Q: The target is a DUF1844 domain-containing protein from a Myxococcales bacterium.

Target sequence: MTDQSKTKKSEGSSIDFSGFVLSLAQSAAIDLGDAPHKDTGKVERDLPQAKQTIDILHLLRAKTQGNLDGDETRLLDGLLYQLQISFVEAQQLKK

Starting minibinder: NLSKKEKKEQVKFLLRMVRNSLRKPPEYPKILREELKKQGIEIDLSDEEFEKEVAKIQKKFMKAYIKIAKKYLQ

Backbone model:
Amino acid sequence: MTDQSKTKKSEGSSIDFSGFVLSLAQSAAIDLGDAPHKDTGKVERDLPQAKQTIDILHLLRAKTQGNLDGDETRLLDGLLYQLQISFVEAQQLKK
Amino acid sequence: NLSKKEKKEQVKFLLRMVRNSLRKPPEYPKILREELKKQGIEIDLSDEEFEKEVAKIQKKFMKAYIKIAKKYLQ
Repeated sequence: MTDQSKTKKSEGSSIDFSGFVLSLAQSAAIDLGDAPHKDTGKVERDLPQAKQTIDILHLLRAKTQGNLDGDETRLLDGLLYQLQISFVEAQQLKK
Repeated sequence: NLSKKEKKEQVKFLLRMVRNSLRKPPEYPKILREELKKQGIEIDLSDEEFEKEVAKIQKKFMKAYIKIAKKYLQ
């Protein structure tokens, strides 16, 4: 005659990790010259800033290893891979 | 937590990433080889074989991008 013990949940606010990672990747893409700045509509490259943002994504990948689901892992890995290639391409166009 | 505007922008970005995954940029396999070498991993494959393996990995990335975009368009 005892019911209950409904485990409720977790605490943590639910932060959308994919959304956070996507926001960082968008910022890096803008600084790579792959998309216009949202405020000005202009394409302006800032390669040092892009590298810093890419390094932050690498840090997130290292700190979250083993704690992401498959879709989150593939998103982060795919964004890092594509951003790194864009960084190299942007360095070559700088000349 | 994301607003409708933010979700639309992220969907646009994800679709651009899908399009980029379908491209065959000449630097992709070279960049990946260099990154793996920094981690101590040498790949004993020809350039052509390595490119094929990279394309398989890019397909997995594309699937994840589409799945997340579908969630946001929901």

A: All structures and outcomes here are computed, and none has been measured.

Q: The first step changes the binder with E9K, Q10K and R23M. In its first helix, E9 makes a backbone hydrogen bond to target Q26, Q10 contacts target G19, L22 and S23, and R23 has no steady partner. What happens?

A: Predicted binding is reduced, and the binder's placement becomes uncertain. Losing Q10's hydrogen bonds may matter, but the changes cannot be separated.

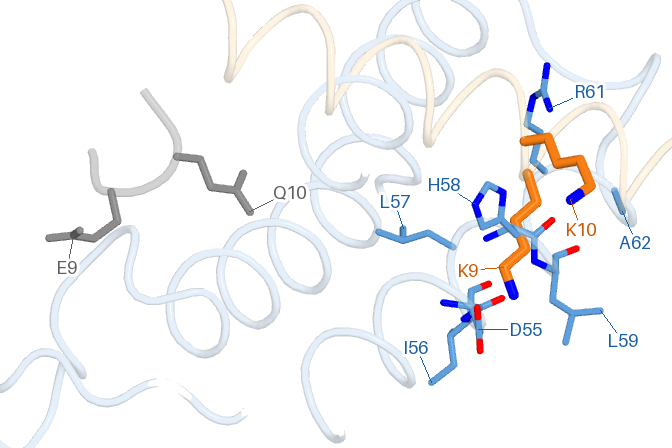
Q10K and E9K overlaid on the earlier pose, with old side chains gray, new ones orange, and target residues D55 to L59, R61 and A62 blue. Only one of the repeated predictions is pictured each time, with dashes for its possible hydrogen bonds; a bond that most other predictions lack is treated as absent in the text.

Q: What about N20E? Binder N20 only grazes target Q82.

A: It comes out behind in the prediction, with no reliable pose. A negative charge may be unwelcome here.

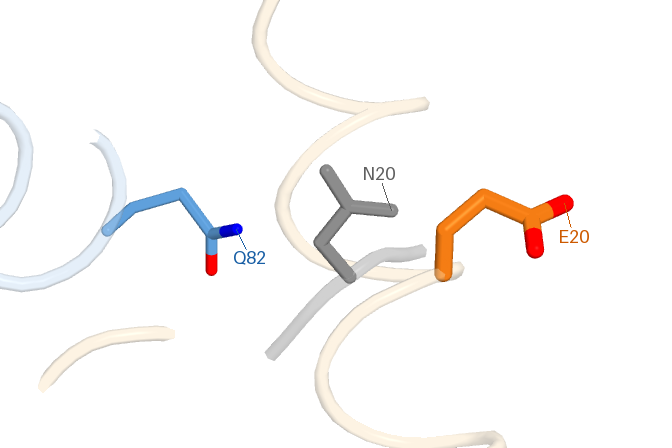
N20E beside target Q82.

Q: In the binder's third helix, F61 lies against target R74, D77, G78 and Y81. How does F61L fare?

A: Predicted binding is reduced, and no clear arrangement emerges. Leucine may fit this partly charged patch poorly.

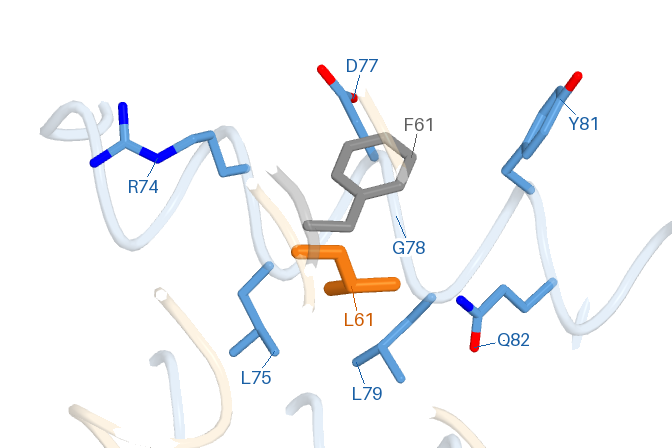
F61L with target R74, D77, G78 and Y81.

Q: And L2R, in a binder loop that brushes target D16 and G19?

A: It falls behind in the prediction and docks uncertainly. Arginine could in principle pair with D16, so the contacts offer no explanation.

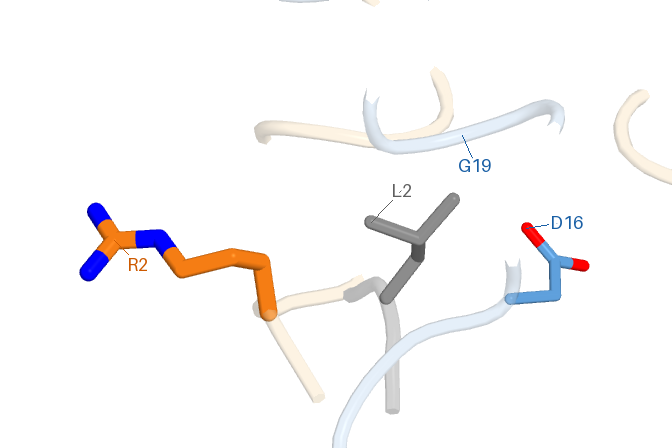
L2R near target D16 and G19.

Q: Next come V54Q, F61Y and Y72L. Binder V54 rests on target Y81, F61 covers the R74 to Y81 patch, and Y72 touches L22 and hydrogen-bonds to D16 and G19.

A: Predicted binding is improved, making this the incumbent. Q54 keeps target Y81, Y61 keeps its patch except R74, and L72 merely skims L22. Binder I31 trades target I85 for Q92, and M17 and Y65 lose hydrogen bonds to target Q82. These contacts do not explain the gain, and no single change can claim it.

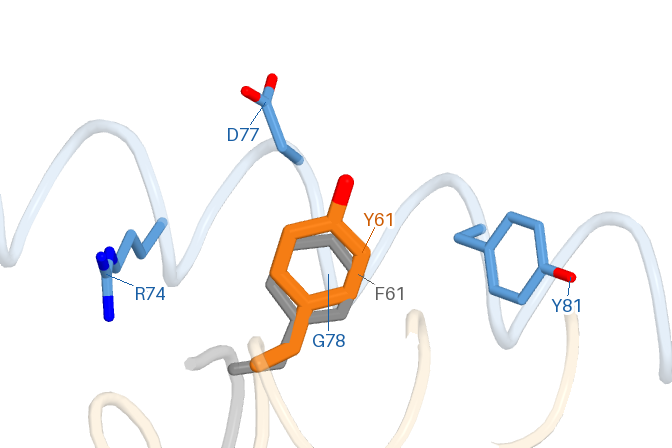
F61Y with target R74, D77, G78 and Y81.

Q: Binder Y61 now sits against target D77, G78 and Y81. What does Y61E do?

A: It comes out ahead in the prediction and is kept. E61 contacts target R74 and G78, while binder M17 and N20 gain hydrogen bonds to target Q82, though some contacts elsewhere go. Glutamate plausibly suits the positive R74, and a ring appears unnecessary.

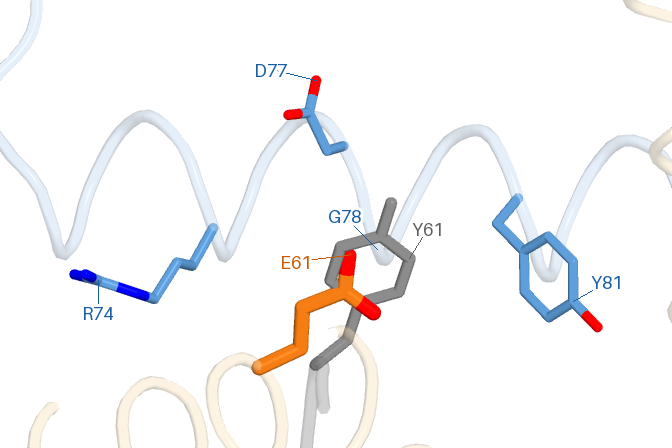
Y61E with target R74, D77, G78 and Y81.

Q: How about F13T, N20S and K60Y? Binder F13 nestles among target L22, A25, Q26, A29 and L79, N20 hydrogen-bonds to Q82, and K60 hardly reaches R74.

A: Predicted binding is sharply reduced, without a dependable pose. Threonine probably cannot cover F13's largely hydrophobic site, although the other changes may contribute.

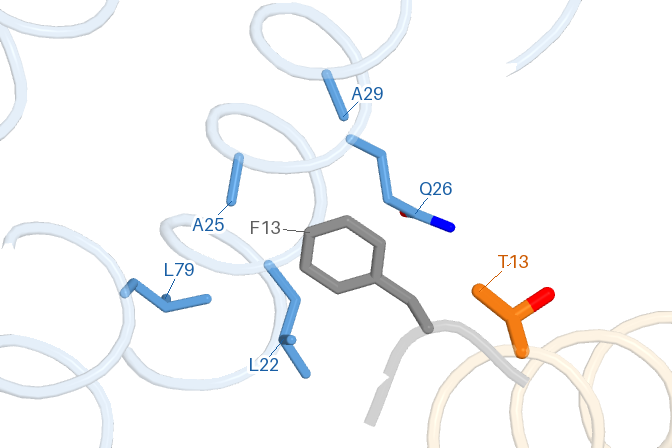
F13T overlaid on the earlier pose, with target L22, A25, Q26, A29 and L79.

Q: In the binder's second helix, E35 hydrogen-bonds to target Q84. What follows from E35N?

A: The variant comes out behind in the prediction. N35 only brushes target Q84 and V88, so the shorter side chain probably lacks the reach.

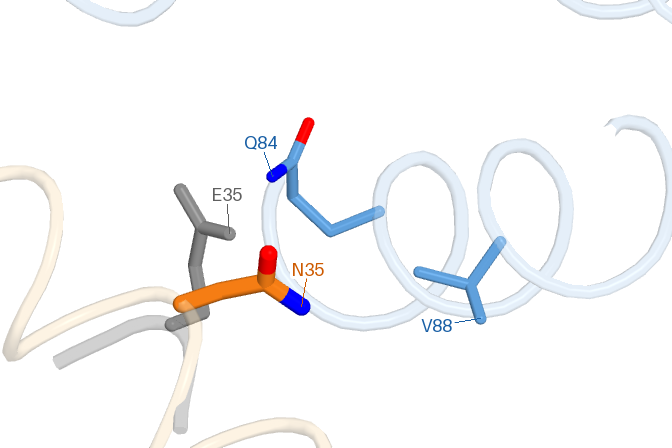
E35N with target Q84 and V88.

Q: Now R16F, N20Q and K67R. Binder R16 grazes target A29, D34 and A35, N20 hydrogen-bonds to Q82, and K67 forms a salt bridge with D71.

A: Predicted binding is reduced. F16 finds no steady partner, while R67 preserves the bridge. Q20 still touches target Q82, but hydrogen bonds to it from binder positions 17 and 20 disappear. That may contribute, though no change is isolated.

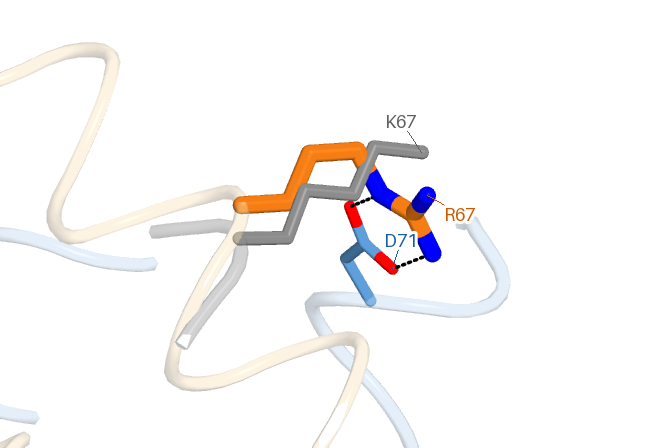
K67R beside target D71.

Q: Binder L32 leans on target Y81. What about L32H?

A: Predicted binding is improved, and H32 joins the incumbent. It still meets target Y81, while binder A64 loses target R74. A polar ring may suit the tyrosine, but the contacts do not establish why.

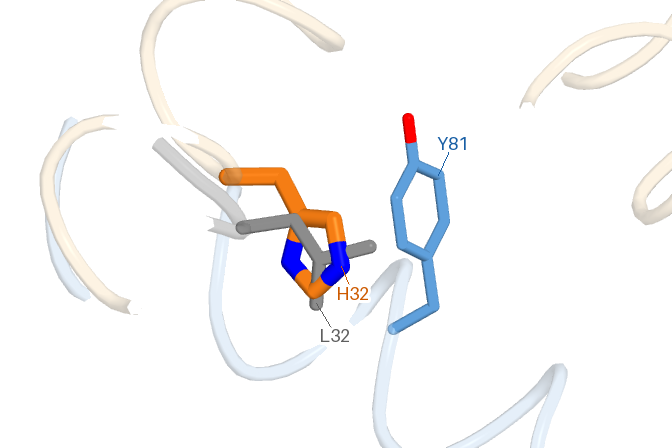
L32H beside target Y81.

Q: What happens with F13I, L14N and E35D? Binder F13 occupies its site around target L22 and L79, L14 also touches L22, and E35 now rests on V88.

A: This lands far behind in the prediction, with the placement unresolved. Shrinking F13 and making L14 polar probably weakens the hydrophobic packing, though the shorter D35 could also matter.

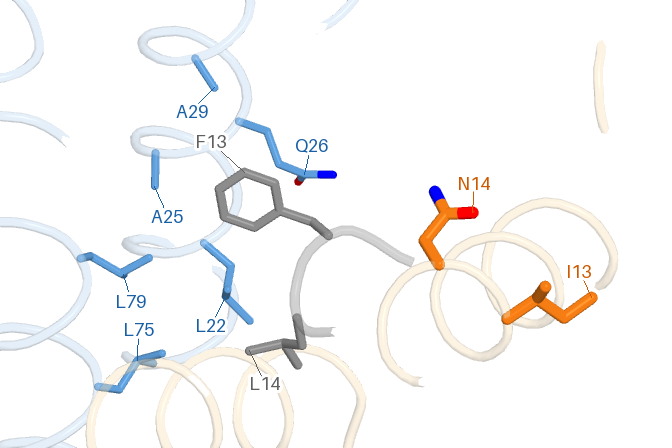
F13I and L14N overlaid on the earlier pose, with target L22, A25, Q26, A29, L75 and L79.

Q: Consider Y28R, H32L and I66L. Binder Y28 lies on target I85 and E89, H32 meets Y81, and I66 has no steady contact.

A: Predicted binding is greatly reduced. R28 retains only target I85, L32 still touches Y81, and L66 stays off the interface. Losing the tyrosine ring may hurt, but this step also undoes the favorable L32H.

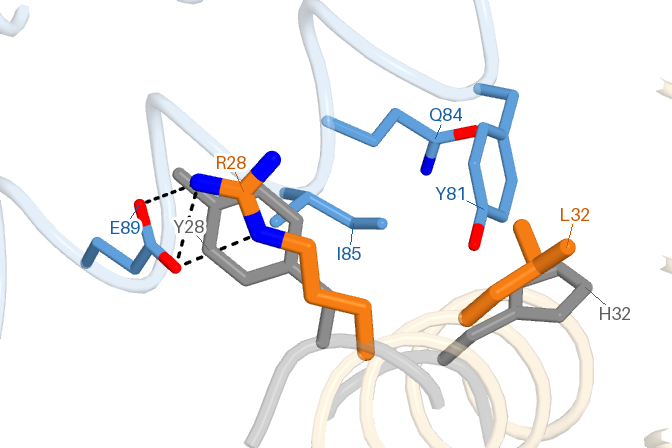
Y28R and H32L with target Y81, Q84, I85 and E89.

Q: Binder Y65 currently contacts target L75. How does Y65M do?

A: It moves ahead in the prediction and is carried forward. M65 settles on target G78 and L79, and binder E61 now touches target D77 despite their like charges. Flexible methionine may fit better over the space that glycine leaves on the helix.

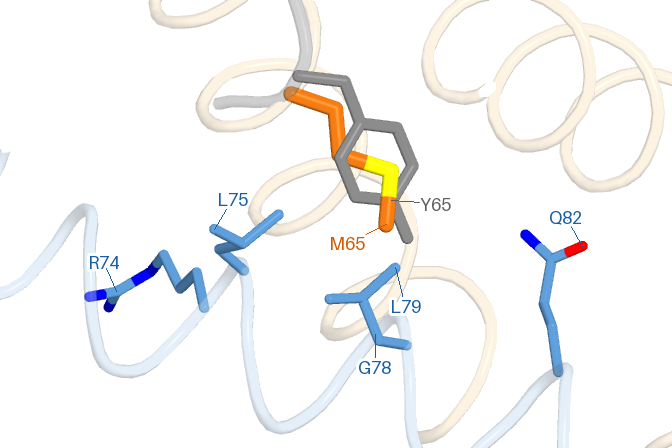
Y65M with target R74, L75, G78, L79 and Q82.

Q: And Y28Q alone? Binder Y28 now spans target Y81 and I85.

A: Predicted binding is reduced by a wide margin, and the pose becomes unreliable. With arginine also part of a large loss, this surface seems to favor a broad ring over a flexible polar chain.

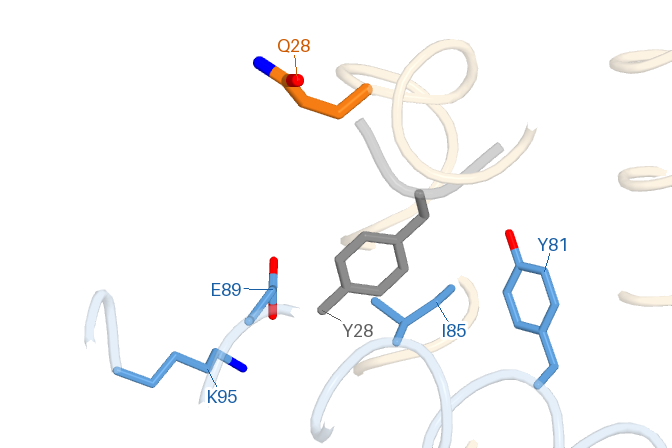
Y28Q overlaid on the earlier pose, with target Y81, I85, E89 and K95.

Q: Binder N20 hydrogen-bonds to target Q82. What does N20T bring?

A: Predicted binding is improved, so this becomes the incumbent. T20 rests against target Q82 without that bond, and binder Q58 loses a hydrogen bond to target Y81. A compact, neutral side chain with a methyl group may simply fit better.

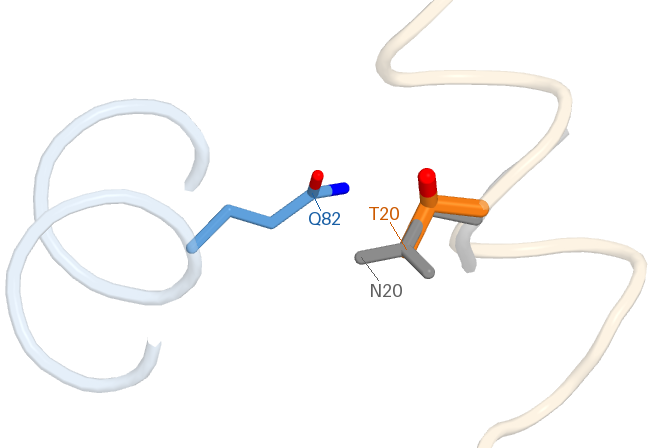
N20T beside target Q82.

Q: What about D47E, at a third-helix binder position with no steady target contact?

A: It finishes far behind in the prediction, with no trustworthy pose. The contacts do not explain this, though an effect on the binder's own fold is possible.

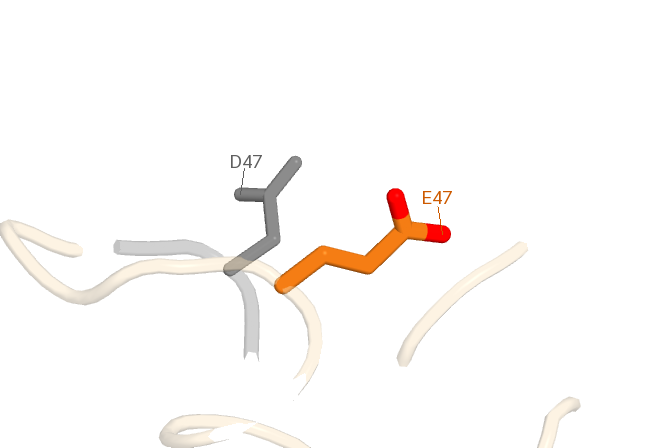
D47E, with no target residue near enough to draw.

Q: Which design is best overall?

A: The incumbent, carrying N20T, L32H, V54Q, F61E, Y65M and Y72L. It comes out far ahead of the start in the prediction, with a confidently modelled interface.

Final sequence: NLSKKEKKEQVKFLLRMVRTSLRKPPEYPKIHREELKKQGIEIDLSDEEFEKEQAKIQKKEMKAMIKIAKKLLQ

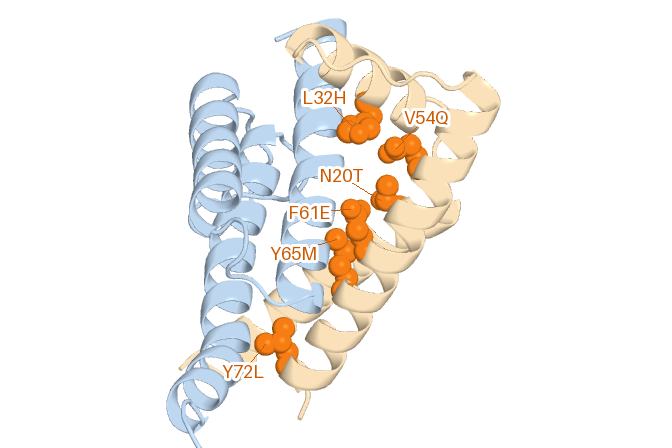
The final complex, with the target pale blue, the binder pale orange and side chains differing from the start as orange spheres.

Q: What does this target want from a binder?

A: The predictions favor a hydrophobic center, with binder F13, L14 and M17 covering the surface around target L22 and L79, and M65 and I68 against target G78, L79 and L75. They also favor rings on target Y81 and I85, supplied by binder Y28 and H32, with I31 alongside.

Around that center, they favor threonine at binder position 20 beside target Q82, glutamate at 61 near target R74, and glutamate's reach at 35 toward target Q84 and V88. Binder E9 and K67 form salt bridges with target K38 and D71, though neither is changed on its own.

The predictions argue against glutamate at binder position 20, leucine at 61, asparagine at 35 and losing the ring at 28. Shrinking F13 also looks risky, although it only occurs alongside other changes. Even peripheral changes such as L2R and D47E can reduce predicted binding, and fit appears to matter more than keeping every hydrogen bond.